Review of a nanobody series against a bacterial DUF1330 domain-containing protein

The starting design is a 121-residue nanobody that meets its target, a bacterial DUF1330 domain-containing protein, with all three CDR loops. All structures and binding effects here are computed, and none has been tested experimentally.

Target sequence: MPAYIIFTRTKTIDRGELEKYWSMIKKTMNGHAIEVLVSYGNFDVLEGEDIEGIVVAKFPDMASAKNWYYSDSYKAAAAHRIKGAIYNGVLVEGIF

Starting nanobody: QVQLQESGGGLVQPGGSLRLSCAASGFTISTSLMSWVRQAPGEGREWVSSIYVPLDITWYADSVKGRFTIARDNVKNTLYLLMDSLKSDDTAVYYCAKGYSPPRLSLMDYWGQGTQVTVSS

Predicted structure:
Amino acid sequence: MPAYIIFTRTKTIDRGELEKYWSMIKKTMNGHAIEVLVSYGNFDVLEGEDIEGIVVAKFPDMASAKNWYYSDSYKAAAAHRIKGAIYNGVLVEGIF
Amino acid sequence: QVQLQESGGGLVQPGGSLRLSCAASGFTISTSLMSWVRQAPGEGREWVSSIYVPLDITWYADSVKGRFTIARDNVKNTLYLLMDSLKSDDTAVYYCAKGYSPPRLSLMDYWGQGTQVTVSS
């Protein structure tokens, strides 16, 4: 069953740190099967609190998603993400 | 300090082409999300196109899709808008902007001074 990581950015705090995170993302994907389906494209908030943007990444399964998210290369990038902005992140199993 | 300087605007006939440039300084566009926004006389600002450079992902407003191309040169730290098949409706001041949530204009923190494009027979 494929899996998805969904990030919503609710507030940018430090643009330099966020851009540092962005500069590292491509490198974190090396050796991982990741398909980016949404990367900060147009959105409408239909209900709930406002957000600044959304990322949806698809993986072959839950384990593959966790391998990327907990990888040393992503942890290094994520340290800048956390300093740069407030995100909500979920990992979810899909049906396809 | 972040600075954006647009150039390349001018007077062109319908069906014509222009290439706009935006020279960036104070940051590296290769790690940025960059946008073109336009404002016609007496109108509000209208988002035109964006590029998320780290993953090379581009977006276009429906009104320009298939006619405009956003591009960049990371070595020159310059953003481009290649405009083809220009129409009178494309007459506007074109701004480049640095932000982090296209197409939301309120989240674009830095703007150039703009360059005038006039499409007129």

Numbering is sequential along each chain and follows no antibody scheme. In CDR1, T31 and L33 rest on the target's helical S23 and W22, respectively. In CDR2, Y52 and P54 also lean on target W22, while W59 covers target S39, Y40 and G41. In CDR3, Y100 lies against target R9, T12, R15 and W22, and K98, R104 and D109 form salt bridges with target E19, D50 and R15, respectively. Each candidate is compared with its parent, the best design up to that point.

The first candidate carries L55->Q in CDR2, where leucine grazes target I25, K26, M29, V36 and S39. Predicted binding is greatly reduced. The model cannot place this variant reliably, so its contacts are unknown, though a polar amide may suit this largely hydrophobic patch poorly.

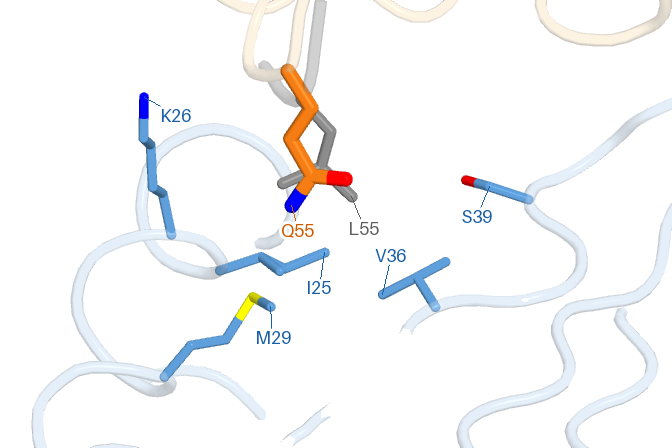
L55->Q overlaid on the parent's pose, with the old side chain gray, the new one orange, and target I25, K26, M29, V36 and S39 blue. Here and below, any dashes link polar atoms that lie close in one sampled model; the description keeps to bonds found in a majority of the models.

D56->N alters a neighboring CDR2 residue that has no stable contact with the target. Predicted binding is essentially unchanged, and the parent stays. Asparagine finds no partner either, which suggests that the charge here matters little. Elsewhere, binder L33 picks up target Y40.

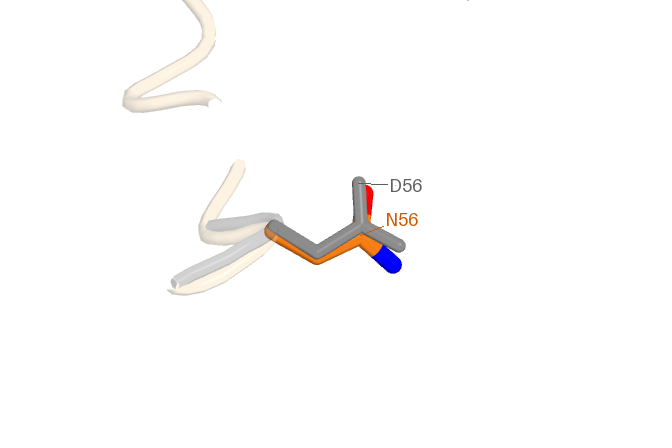
D56->N, with no target residue near enough to be drawn.

In CDR3, Y100->L replaces a tyrosine that, besides its packing, hydrogen bonds to target R15 and makes a backbone hydrogen bond to target R9. Predicted binding improves, and this candidate becomes the parent. Leucine keeps the backbone bond and the packing on target T12 and R15, but gives up the other contacts. Binder K98 now lies against target R15 despite their like charges, G99 gains a backbone hydrogen bond to it, and D109 stops packing on it. The smaller side chain may let the loop settle differently around this arginine.

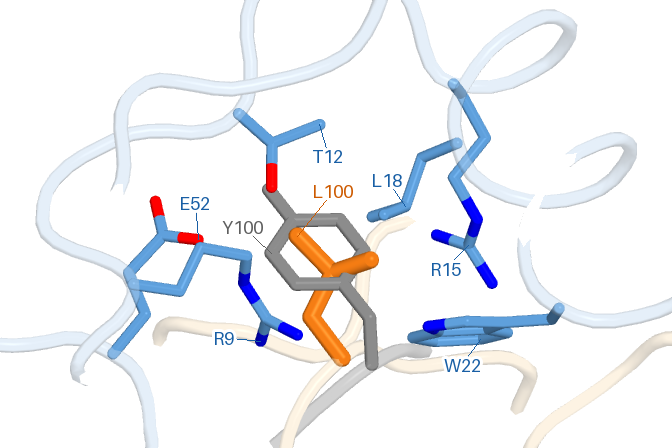
Y100->L among target R9, T12, R15, L18, W22 and E52.

Y52->F removes the hydroxyl from a CDR2 ring that sits against target W22 and Y40. Predicted binding is improved, so the substitution is carried forward. Phenylalanine stays on target W22, loses steady contact with Y40, and binder L55 closes in on target I25. A purely hydrophobic ring may fit better where a hydroxyl has no evident partner on the target.

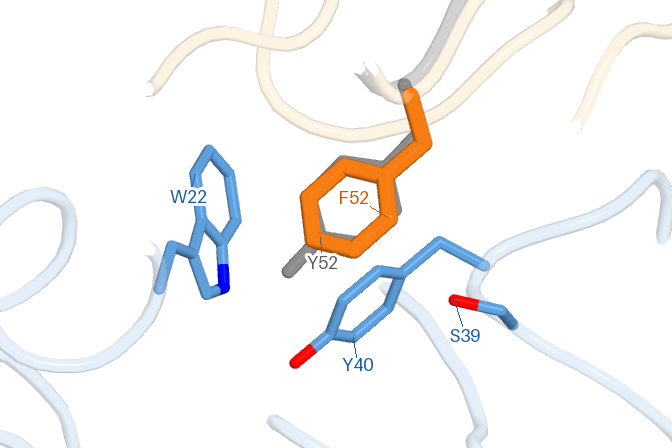
Y52->F beside target W22, S39 and Y40.

D109->K reverses the charge of the CDR3 residue that forms a salt bridge with target R15. This reduces predicted binding, and aspartate is retained. Lysine touches the arginine but puts two positive charges together. Trading attraction for repulsion probably outweighs the new contacts of binder L33 with target Y40 and binder I57 with target V36 and S39.

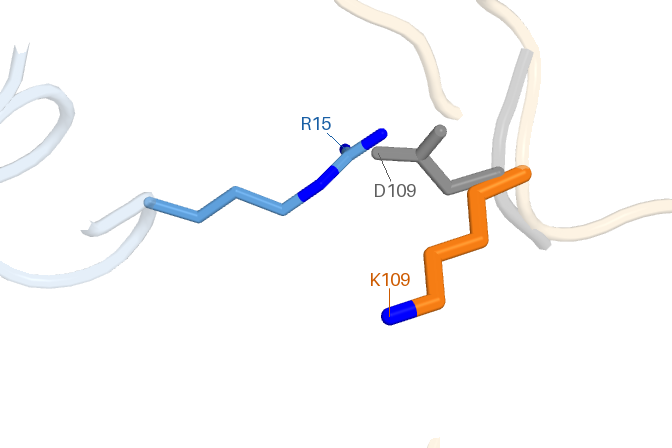
D109->K next to target R15.

In CDR1, T31->A trims a threonine that rests on target S23. Predicted binding improves, and alanine joins the parent. It contacts target E19 instead, one turn along the same helix, so a small side chain may let CDR1 sit more comfortably there.

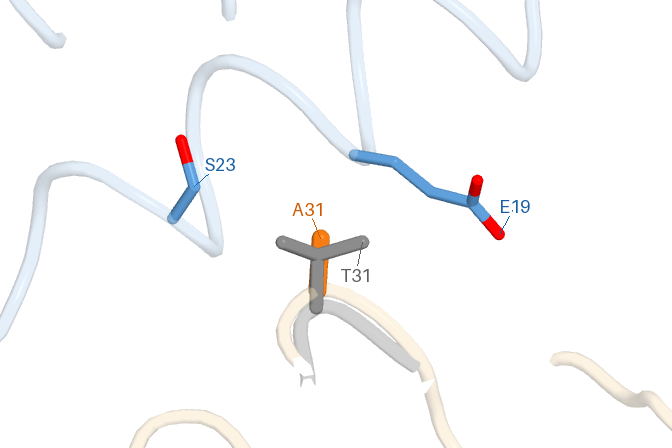
T31->A with target E19 and S23.

The next candidate applies L55->Q to the current parent, in which leucine lies against target I25 and K26. Predicted binding is reduced, and leucine stays. Glutamine hydrogen bonds to target S39 but leaves the helix contacts behind. That one polar bond apparently does not repay the lost hydrophobic packing.

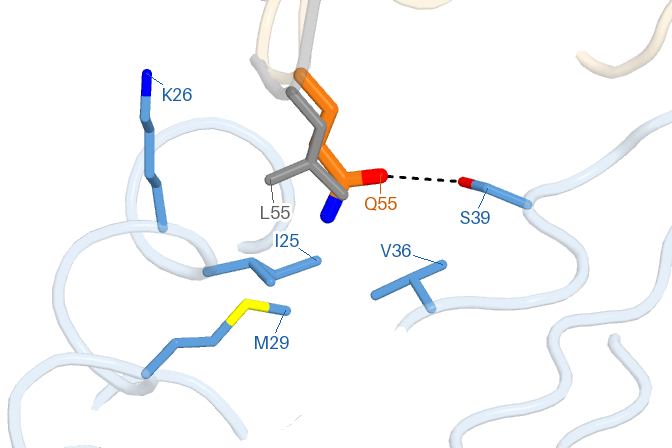
L55->Q near target I25, K26, M29, V36 and S39.

P103->T replaces a CDR3 proline that leans on N42 in a target loop. The result is improved predicted binding and a new parent. Threonine only brushes that asparagine, binder S101 loses its hydrogen bond to the backbone of target E52, and an intermittent contact between binder F52 and target Y40 drops out. These contacts do not explain the gain, although relief of proline's backbone constraint is one possibility.

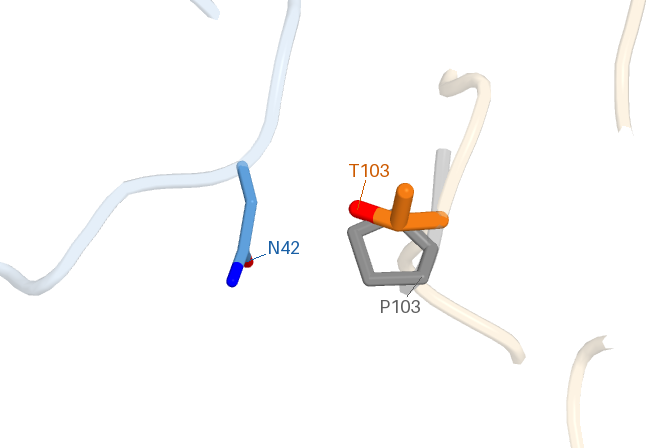
P103->T beside target N42.

I57->L exchanges isomers at a CDR2 position that just reaches target S39. Predicted binding is about the same, and isoleucine is kept. Leucine makes an equally light contact, while binder W59 loses target G41. Side-chain branching seems to matter little at this edge of the interface.

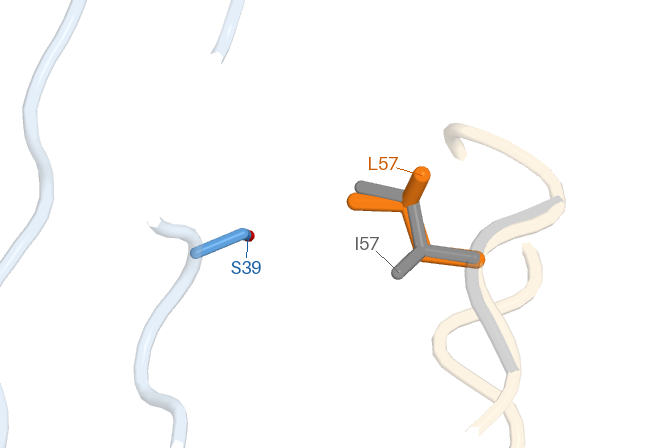
I57->L beside target S39.

L100->E puts an acid where leucine packs against target T12 and R15 and makes the backbone bond to target R9. Predicted binding is sharply reduced, and the parent stands. Glutamate preserves those contacts and adds a salt bridge with target R15, but also comes close to the negative target E52. Binder D109 loses its packing on target R15. Repulsion and the cost of partly burying a charge may outweigh both the bridge and the contacts gained by binder F52, S101 and T103.

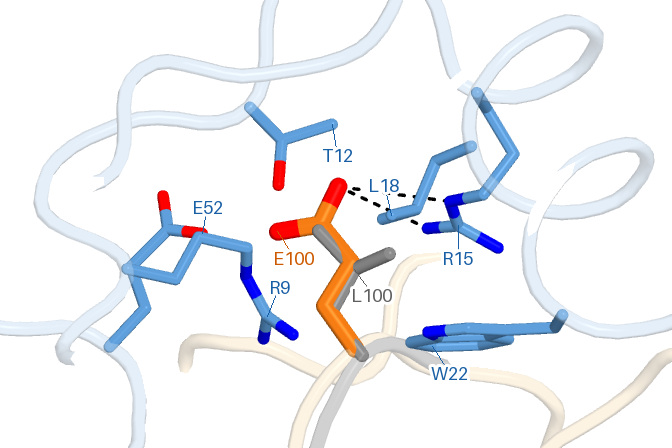
L100->E among target R9, T12, R15, L18, W22 and E52.

G99->R adds a long, positive side chain to a CDR3 glycine that grazes target W22. Predicted binding is reduced, so glycine remains. Arginine makes a backbone hydrogen bond to target R15, and binder W47, F52 and L55 gain packing. However, binder R104 loses its hydrogen bond to the backbone of target F43, and binder L107 and D109 lose packing on target E52 and R15. The added bulk plausibly unseats the rest of CDR3.

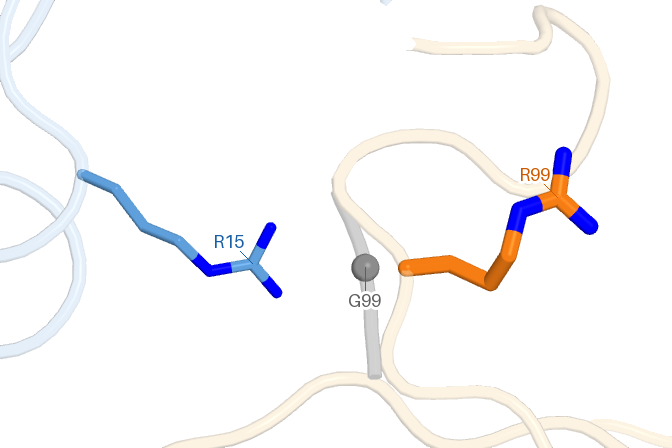
G99->R next to target R15.

S32->G removes a CDR1 side chain in faint contact with target E19. With predicted binding effectively unchanged, the parent is kept. Glycine has no lasting contact with the target, suggesting that the serine contributes little.

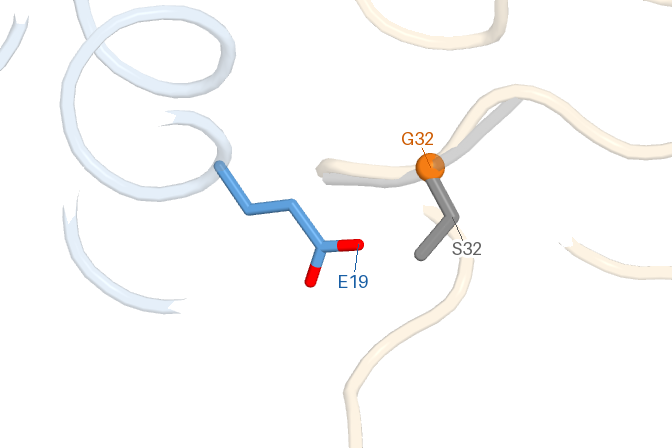
S32->G near target E19.

W59->S takes away a large CDR2 ring that covers target S39 and G41. Predicted binding shows no clear change, and tryptophan stays. Serine only skims target G41 and N42, and binder R104 loses its bond to the backbone of target F43. New packing by binder A31, L33 and W47 on target S23, Y40 and N42, respectively, may compensate.

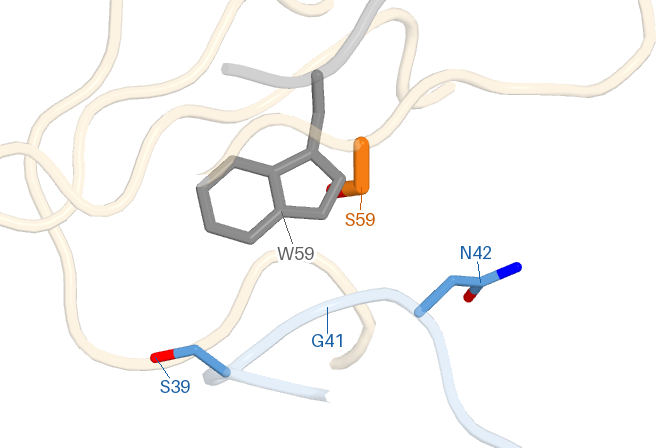
W59->S with target S39, G41 and N42.

L55->Y places an aromatic ring where leucine meets target I25 and K26. Predicted binding is greatly reduced, and the substitution is dropped. Tyrosine keeps both contacts and adds target M29, while binder T103 hydrogen bonds to target N42, so the contacts alone do not account for the loss. Taken with the glutamine candidates, this suggests a patch that prefers a moderately sized, wholly nonpolar side chain.

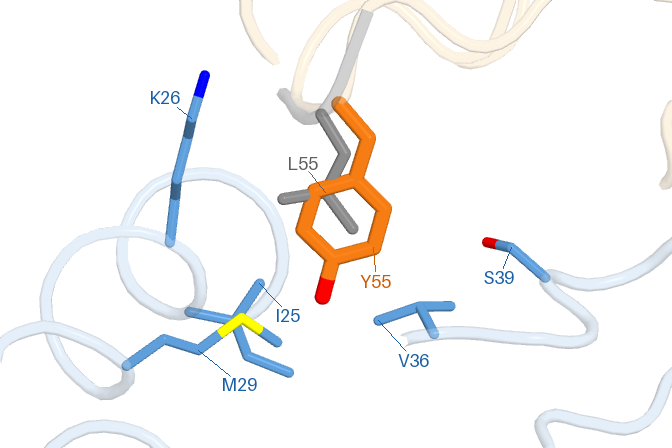
L55->Y near target I25, K26, M29, V36 and S39.

L100->I shifts the branch point of the residue that rests on target T12 and R15 and makes the backbone bond to target R9. Predicted binding is essentially unchanged, leaving leucine in place. Isoleucine retains all of this and reaches target W22, while binder A31 gains target S23. Either aliphatic shape appears to serve.

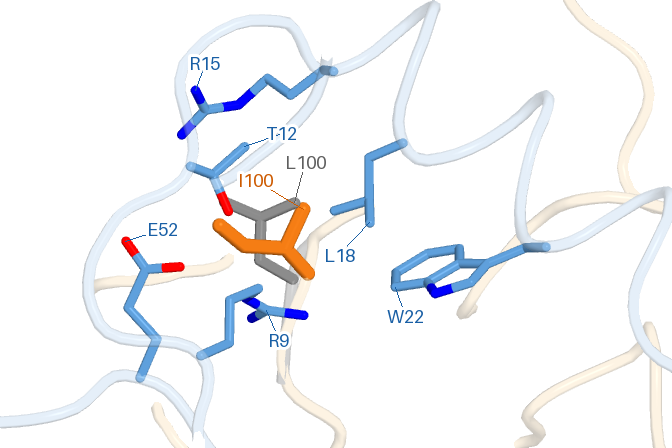
L100->I among target R9, T12, R15, L18, W22 and E52.

T103->K lengthens and charges the CDR3 residue that brushes target N42. Predicted binding is reduced, and threonine is retained. Lysine packs against the asparagine, binder F52 regains target Y40, and binder S101 again bonds to the backbone of target E52. The pattern resembles that of proline, which also trails threonine, but the contacts give no clear reason for the loss.

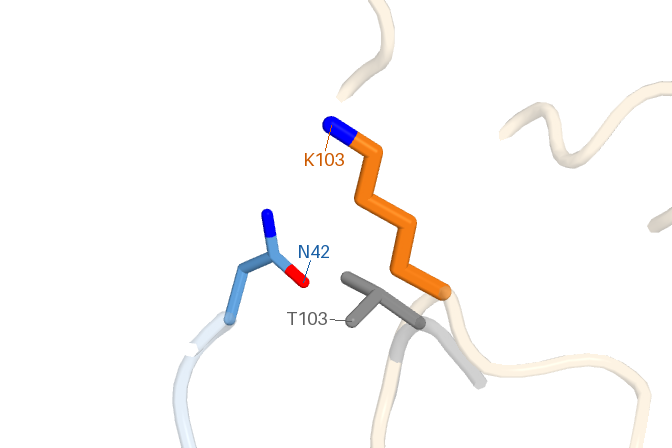
T103->K beside target N42.

The best design of the series combines T31->A, Y52->F, Y100->L and P103->T. Its predicted binding is greatly improved over the start, and its interface is modeled with confidence.

Final nanobody: QVQLQESGGGLVQPGGSLRLSCAASGFTISASLMSWVRQAPGEGREWVSSIFVPLDITWYADSVKGRFTIARDNVKNTLYLLMDSLKSDDTAVYYCAKGLSPTRLSLMDYWGQGTQVTVSS

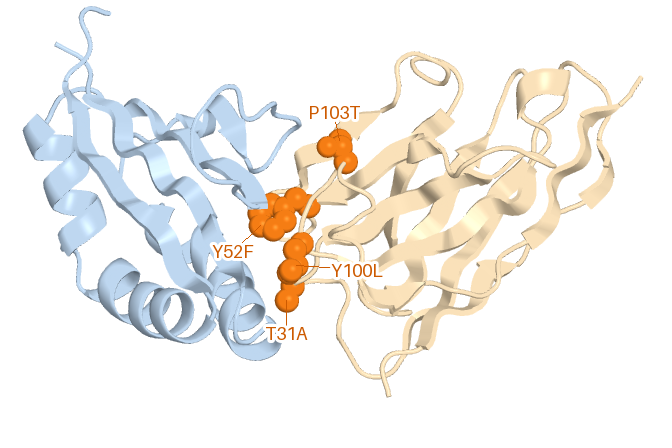
The final complex, with the target pale blue, the binder pale orange and the side chains that differ from the start as orange spheres.

The predictions favor a binder that lays nonpolar side chains along the target helix. Binder L33, F52 and P54 gather around target W22, with phenylalanine preferred to tyrosine at 52 and alanine to threonine at nearby 31. Binder position 55 does best with leucine against target I25 and K26, and position 100 with leucine or isoleucine against target T12 and R15, alongside the backbone bond to target R9. Binder D109 supplies the negative partner for target R15. The final model also pairs binder K98 with target E19, P102 with Y40, R104 with F43 and L107 with E52, though no substitution probes these pairs.

Within CDR3, the predictions favor glycine at 99 and threonine at 103, while binder positions 32, 56, 57 and 59 tolerate the substitutions tried. They argue against polar or bulky residues at 55, an acid at 100, arginine at 99, and lysine at 103 or 109, even where the model shows added contacts.